A tryptophan on one helix of the target lies at the heart of this site, with binder side chains gathered around it. The target is a phosphotyrosine protein phosphatase I domain-containing protein from Candidatus Uhrbacteria bacterium, and the binder is a 122-residue nanobody.

Target sequence: MGMKILTMCAFGKNRSRYLAEYLEKKGYDTDFAGVCQDHDEVQEKIDVADVIIAVHPDIKEQLQLWYDVKQKMIIGLNVEDRPEVVLPEGKTLDGEAWGDFQEKEVYPKLIKDIEERLK

Starting nanobody: QVQLQESGGGSVQAGGSLKLSCAASGRGFRIIPMGWFRQAPGQDREFVATIFKSGSTRYADSVKGRFTISRDNAKNTGYLQMNSLKPEDTAVYYCAALVVIITPGLRSEDYWGQGTQVTVSS

Residues are numbered sequentially along each chain, not by an antibody scheme. Every structure and every change in binding here is computed, not measured.

At the start, target Trp66 is surrounded by the binder's Pro33, Phe37, Thr50, Ala96 and Leu98, and hydrogen-bonds to binder Asp110. The nanobody's CDR3 loop also covers target Phe11 and Cys36 and reaches a charged pair, target Arg82 and Glu84. Each candidate makes substitutions in the working design, the best nanobody so far, and is compared with it.

True or false: isoleucine in place of Arg58 makes the nanobody a weaker binder?

Prediction: True, it is expected to be far weaker. In CDR2, Arg58 only grazes the target from Leu65 to Asp68, yet with isoleucine the nanobody cannot be placed reliably. A long, positive side chain may suit the surroundings of acidic Asp68, though such light contacts hardly explain so large a loss. Arg58 stays.

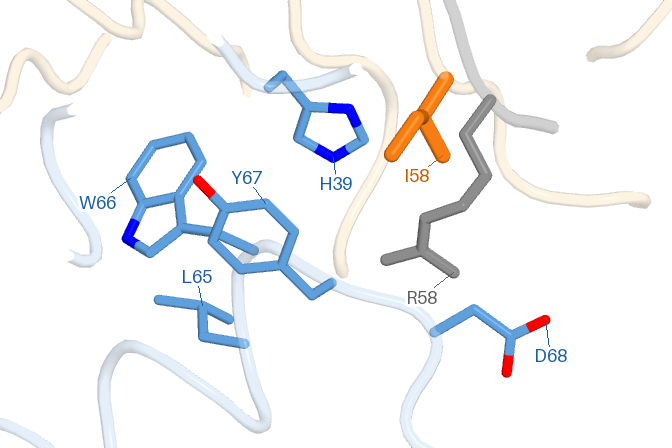
Isoleucine in place of Arg58 near target Leu65, Trp66, Tyr67 and Asp68, with the old side chain gray, the new one orange and target residues blue. Dashes in these pictures mark polar contacts in a single prediction; the discussion ignores those that don't recur across predictions.

In the computational model, does tryptophan in place of Met34 tighten or loosen the complex?

Prediction: Neither; modelled binding is about the same. Both side chains at this CDR1 position merely brush target Trp66, so the larger ring apparently adds little useful surface. Elsewhere, binder Phe37 loses its contact with Trp66, and binder Glu109 comes near the like charge of target Glu84. Met34 is retained.

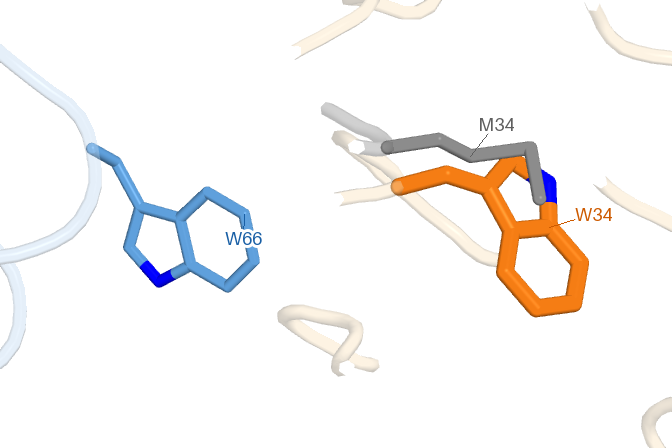
Tryptophan in place of Met34, beside target Trp66.

Should tyrosine in place of Arg107, together with lysine in place of Glu109, be avoided?

Prediction: No, the pair boosts predicted binding. In CDR3, Arg107 forms a salt bridge with target Glu84 but sits close to the positive target Arg82. Tyrosine lies against both and hydrogen-bonds to Glu84, plausibly keeping a polar link while removing the repulsion. Binder Glu109 skims target Gln62, whereas lysine finds no steady partner. Their separate contributions are unknown, and both substitutions enter the working design.

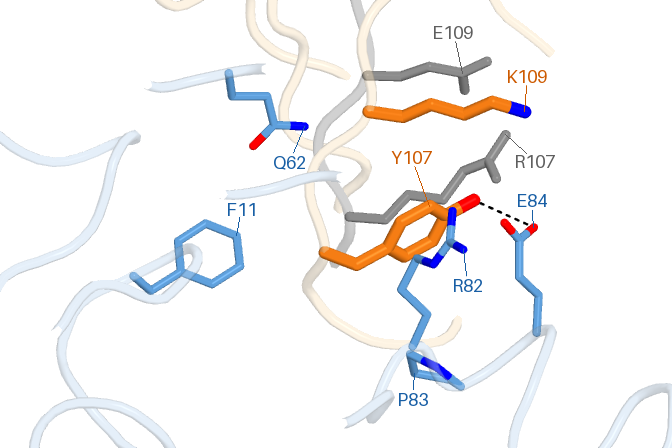
Tyrosine in place of Arg107 and lysine in place of Glu109, with target Gln62, Arg82 and Glu84.

Would a candidate with lysine in place of Gly35 and leucine in place of Phe52 bind more weakly than the working design, or more strongly?

Prediction: Far more weakly, according to the model. Gly35 in CDR1 lies at the edge of target Trp66, and Phe52 in CDR2 rests against target His39. The candidate has no dependable bound arrangement. Lysine may crowd the tryptophan, leucine may cover the histidine less well, or both. Neither is kept.

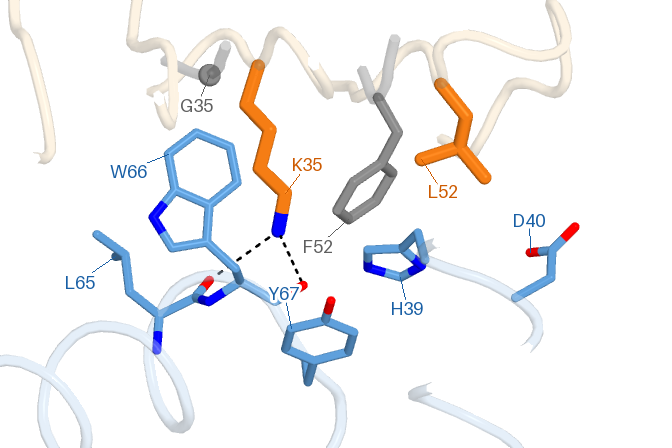
Lysine in place of Gly35 and leucine in place of Phe52, with target His39, Trp66 and Tyr67.

Evaluate proline in place of Leu106: better binder, worse binder, or equivalent?

Prediction: Equivalent, as computed. Leucine and proline at this CDR3 position both lean on target Phe11, suggesting that either nonpolar shape can serve the aromatic ring. The working design keeps leucine.

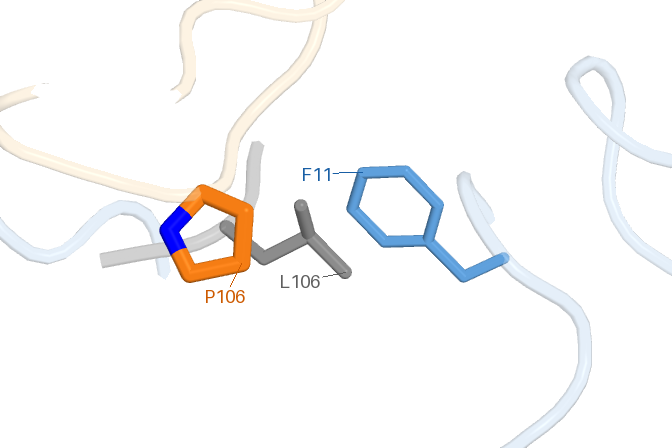
Proline in place of Leu106, beside target Phe11.

True or false: tryptophan in place of Ala96 weakens binding?

Prediction: True, modelled binding falls sharply. Ala96, at the base of CDR3, sets its methyl group against target Trp66. With tryptophan there, no convincing complex emerges, probably because a double ring needs the space that the target's own tryptophan occupies. Alanine stays.

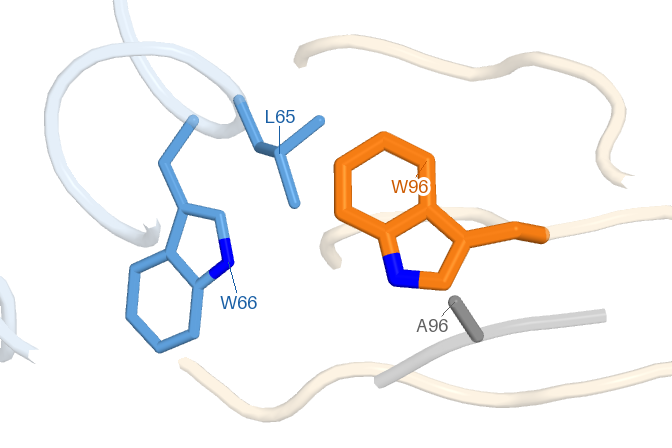
Tryptophan in place of Ala96, with target Leu65 and Trp66.

Do tryptophan in place of Phe52 and phenylalanine in place of Leu98 tighten or loosen the modelled complex?

Prediction: They loosen it greatly in the model. Binder Trp52 keeps the contact with target His39 and adds Tyr67. In CDR3, Phe98 meets the same target residues as leucine: Val35, Cys36, Gln62 and Trp66. These contacts do not explain the loss. Either larger ring may fit less comfortably, and both are set aside.

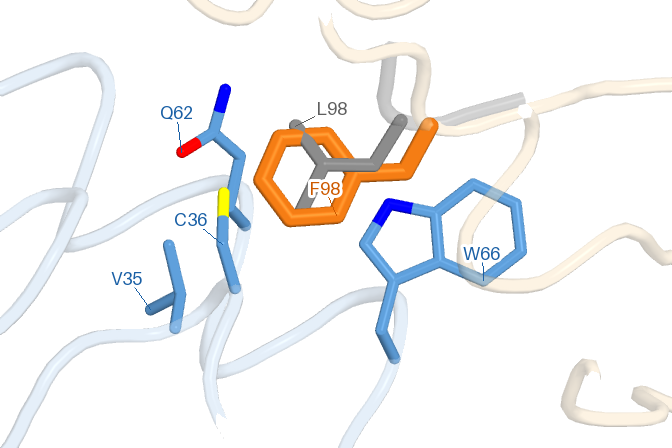
Phenylalanine in place of Leu98, among target Val35, Cys36, Gln62 and Trp66.

Should tyrosine in place of Leu98 be avoided?

Prediction: Yes, predicted binding drops steeply. Tyrosine retains leucine's target neighbours and even adds a hydrogen bond to Gln62, so the contacts alone would mislead. Because this substitution comes by itself, it suggests that the site suits a branched aliphatic side chain better than a longer, flat ring. Leu98 remains.

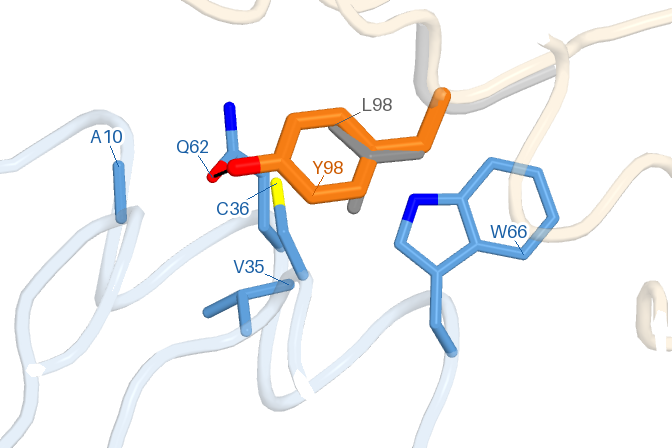
Tyrosine in place of Leu98, among target Ala10, Val35, Cys36, Gln62 and Trp66.

Would arginine in place of Leu98, with lysine in place of Tyr107, give weaker or stronger binding?

Prediction: Much weaker binding is expected, and the nanobody's position becomes uncertain. Arginine would bring a charge into leucine's largely nonpolar niche by target Val35, Cys36 and Trp66. Lysine would restore a positive charge near target Arg82. Either could be responsible, and neither is carried forward.

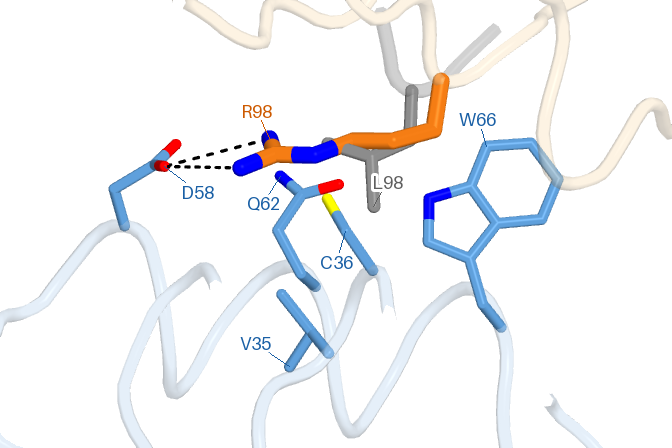
Arginine in place of Leu98, with target Val35, Cys36, Asp58, Gln62 and Trp66.

Evaluate leucine in place of Phe52 with asparagine in place of Tyr107: better, worse, or equivalent?

Prediction: A far worse binder in the model, with no trustworthy placement. The binder gives up one aromatic ring against target His39 and another against target Arg82 and Glu84. The smaller replacements may not reach those partners, although their effects cannot be separated. Both rings stay.

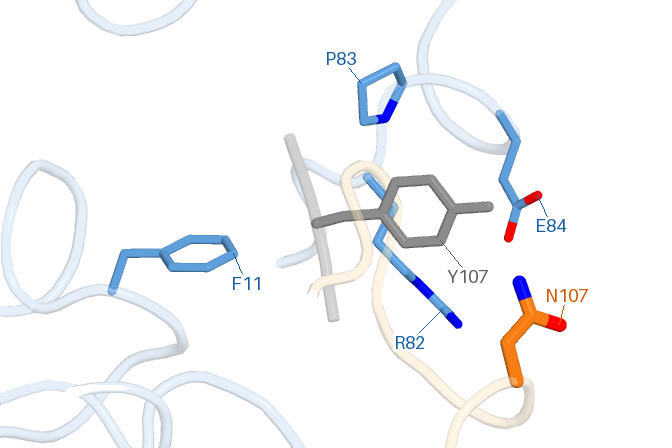
Asparagine in place of Tyr107, laid onto the earlier design's pose, with target Phe11, Arg82, Pro83 and Glu84.

True or false: leucine in place of Gly35 makes a weaker binder?

Prediction: True, by a wide computed margin. Glycine makes only glancing contact with target Trp66, but leucine leaves the complex without a reliable structure. Leucine is uncharged, so bulk is a likelier cause than charge, and it could also account for the earlier lysine candidate. Glycine is kept.

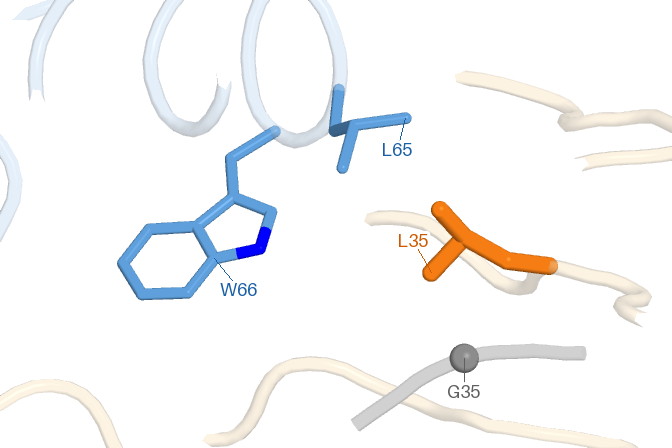
Leucine in place of Gly35, near target Leu65 and Trp66.

In the model, do tryptophan in place of Arg58 and glycine in place of Leu98 tighten or loosen the complex?

Prediction: The modelled complex loosens severely and has no clear geometry. Glycine removes the side chain that fills the space between target Val35, Cys36, Gln62 and Trp66. Tryptophan, like isoleucine before it, removes the positive charge near target Asp68. Both changes may hurt, and the working design is unchanged.

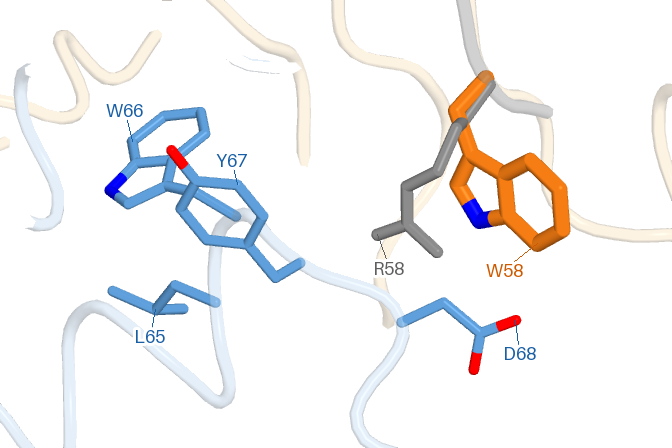
Tryptophan in place of Arg58, laid onto the earlier design's pose, with target Leu65, Trp66, Tyr67 and Asp68.

Should tryptophan in place of Gly35 be avoided?

Prediction: Yes, expected binding is far lower. Glycine's light touch on target Trp66 gives way to a complex that cannot be modelled with confidence. Charged, aliphatic and aromatic replacements have all appeared in much poorer candidates, which suggests that glycine's value is the room it leaves. It stays.

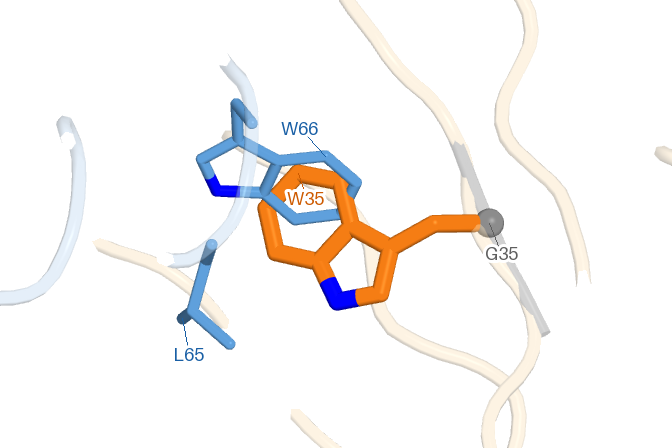
Tryptophan in place of Gly35, laid onto the earlier design's pose, near target Leu65 and Trp66.

Would a candidate with phenylalanine in place of Val100 and valine in place of Ser108 bind more weakly or more strongly?

Prediction: More weakly, the model suggests. In CDR3, Val100 contacts target Phe11 and Cys36, while phenylalanine keeps only Phe11. Binder Val108 settles against target Ala10, Phe11 and Cys36, which serine only brushes, but loses serine's faint contact with target Gln62. The added nonpolar bulk may fit this patch poorly. Neither substitution is adopted.

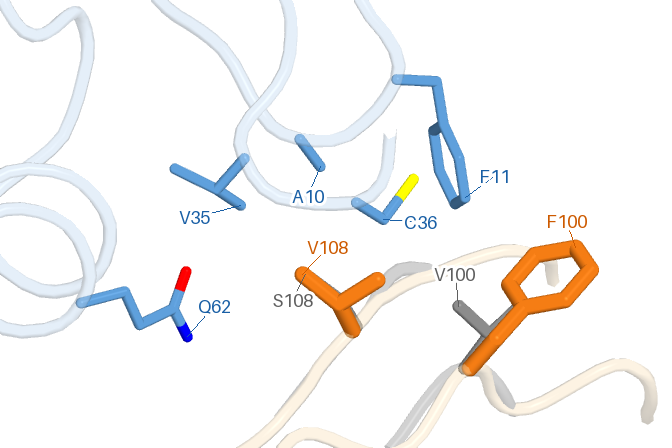
Phenylalanine in place of Val100 and valine in place of Ser108, with target Ala10, Phe11, Cys36 and Gln62.

Evaluate asparagine in place of Pro33: better binder, worse binder, or equivalent?

Prediction: A better binder, as modelled. Both residues at this CDR1 position sit against target Trp66, and the differences appear elsewhere. Binder Ser108 gains backbone and side-chain hydrogen bonds with target Gln62, while binder Phe37 and Leu98 lose contact with target Trp66 and Val35, respectively. Removing proline's rigid ring may let the loops settle differently. Asn33 joins the working design.

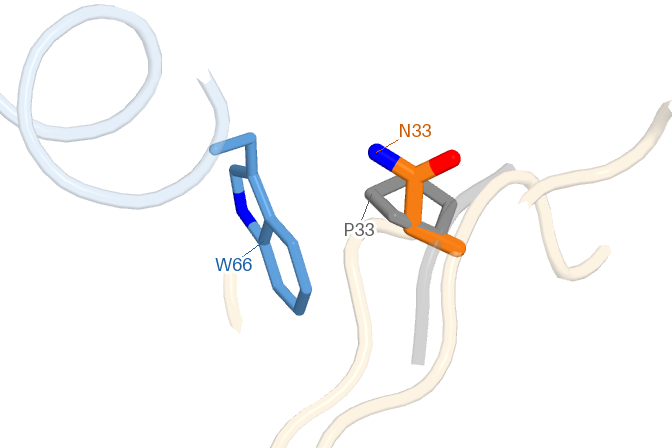
Asparagine in place of Pro33, beside target Trp66.

True or false: isoleucine in place of Val100, with threonine in place of Gly105, weakens binding?

Prediction: False, predicted binding becomes stronger. Isoleucine preserves valine's contacts with target Phe11 and Cys36. Further along CDR3, Gly105 scarcely reaches target Pro83, whereas threonine rests on target Arg82 and hydrogen-bonds to target Glu84 and Trp98. Binder Tyr107 no longer lies against Glu84. Threonine's hydroxyl, able to donate and accept hydrogen bonds, offers a plausible explanation, but neither substitution is tested alone. Both are carried forward.

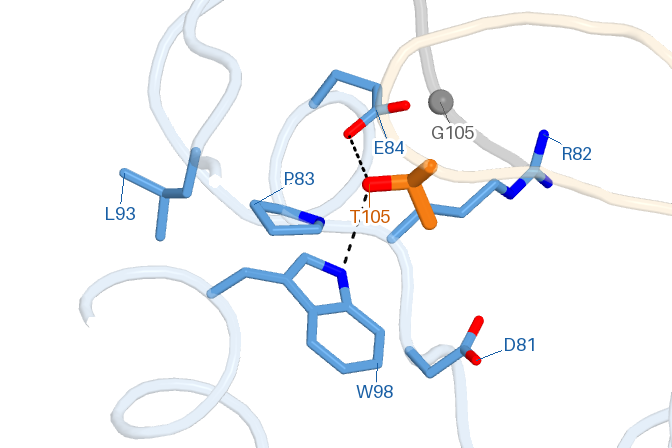
Threonine in place of Gly105, with target Arg82, Pro83, Glu84 and Trp98.

Do serine in place of Phe52 and histidine in place of Ile102 tighten or loosen the modelled complex?

Prediction: They loosen the computed complex. Serine still meets target His39, and neither residue at CDR3 position 102 has a lasting target contact. Binder Ser56 gains a hydrogen bond to target Asp40, and binder Arg58 closes on target Tyr67 and Asp68. However, binder Thr105 loses its packing with target Arg82 and its bond to Glu84, and binder Ser108 loses its backbone bond to target Gln62. The nanobody may be shifting toward CDR2 at the expense of CDR3. Neither substitution is kept.

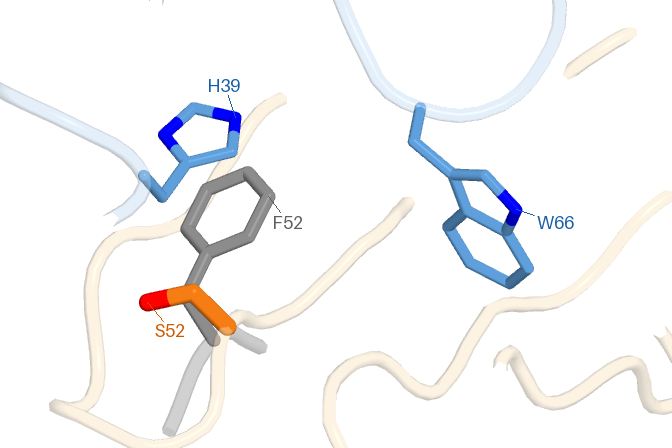
Serine in place of Phe52, with target His39 and Trp66.

The best design overall has asparagine in place of Pro33, isoleucine in place of Val100, threonine in place of Gly105, tyrosine in place of Arg107 and lysine in place of Glu109. It is predicted to bind far better than the starting nanobody, and its interface is modelled with confidence.

Final nanobody: QVQLQESGGGSVQAGGSLKLSCAASGRGFRIINMGWFRQAPGQDREFVATIFKSGSTRYADSVKGRFTISRDNAKNTGYLQMNSLKPEDTAVYYCAALVIIITPTLYSKDYWGQGTQVTVSS

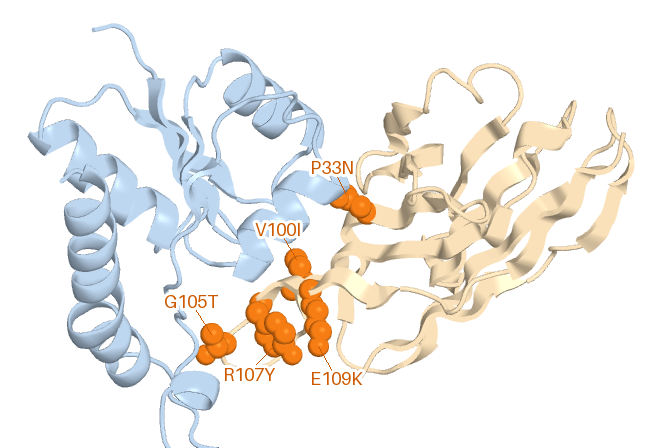
The whole final complex, with the target pale blue, the binder pale orange and the side chains that differ from the start as orange spheres.

The predictions favor a binder that encloses target Trp66 without crowding it. The binder's Asn33, Thr50, Ala96 and Leu98 supply modestly sized side chains, Asp110 adds a hydrogen bond, and Gly35 appears to leave necessary space. Around this centre, the aromatic binder residues Phe37 and Trp112 cover target Leu65, and binder Phe52 covers target His39. Target Phe11 and Cys36 take aliphatic partners, among them binder Ile32, Ile100 and Leu106, with proline tolerated at 106.

At the polar parts of the site, the predictions favor neutral side chains bearing hydroxyls: binder Ser108 for target Gln62, and binder Thr105 and Tyr107 for the patch formed by target Arg82, Glu84 and Trp98. They argue most directly against bulk at binder positions 35 and 96, tyrosine at 98 and isoleucine in place of Arg58. Other replacements of Leu98, and those of Phe52 and Tyr107, also fare poorly, though the evidence there comes only from paired substitutions.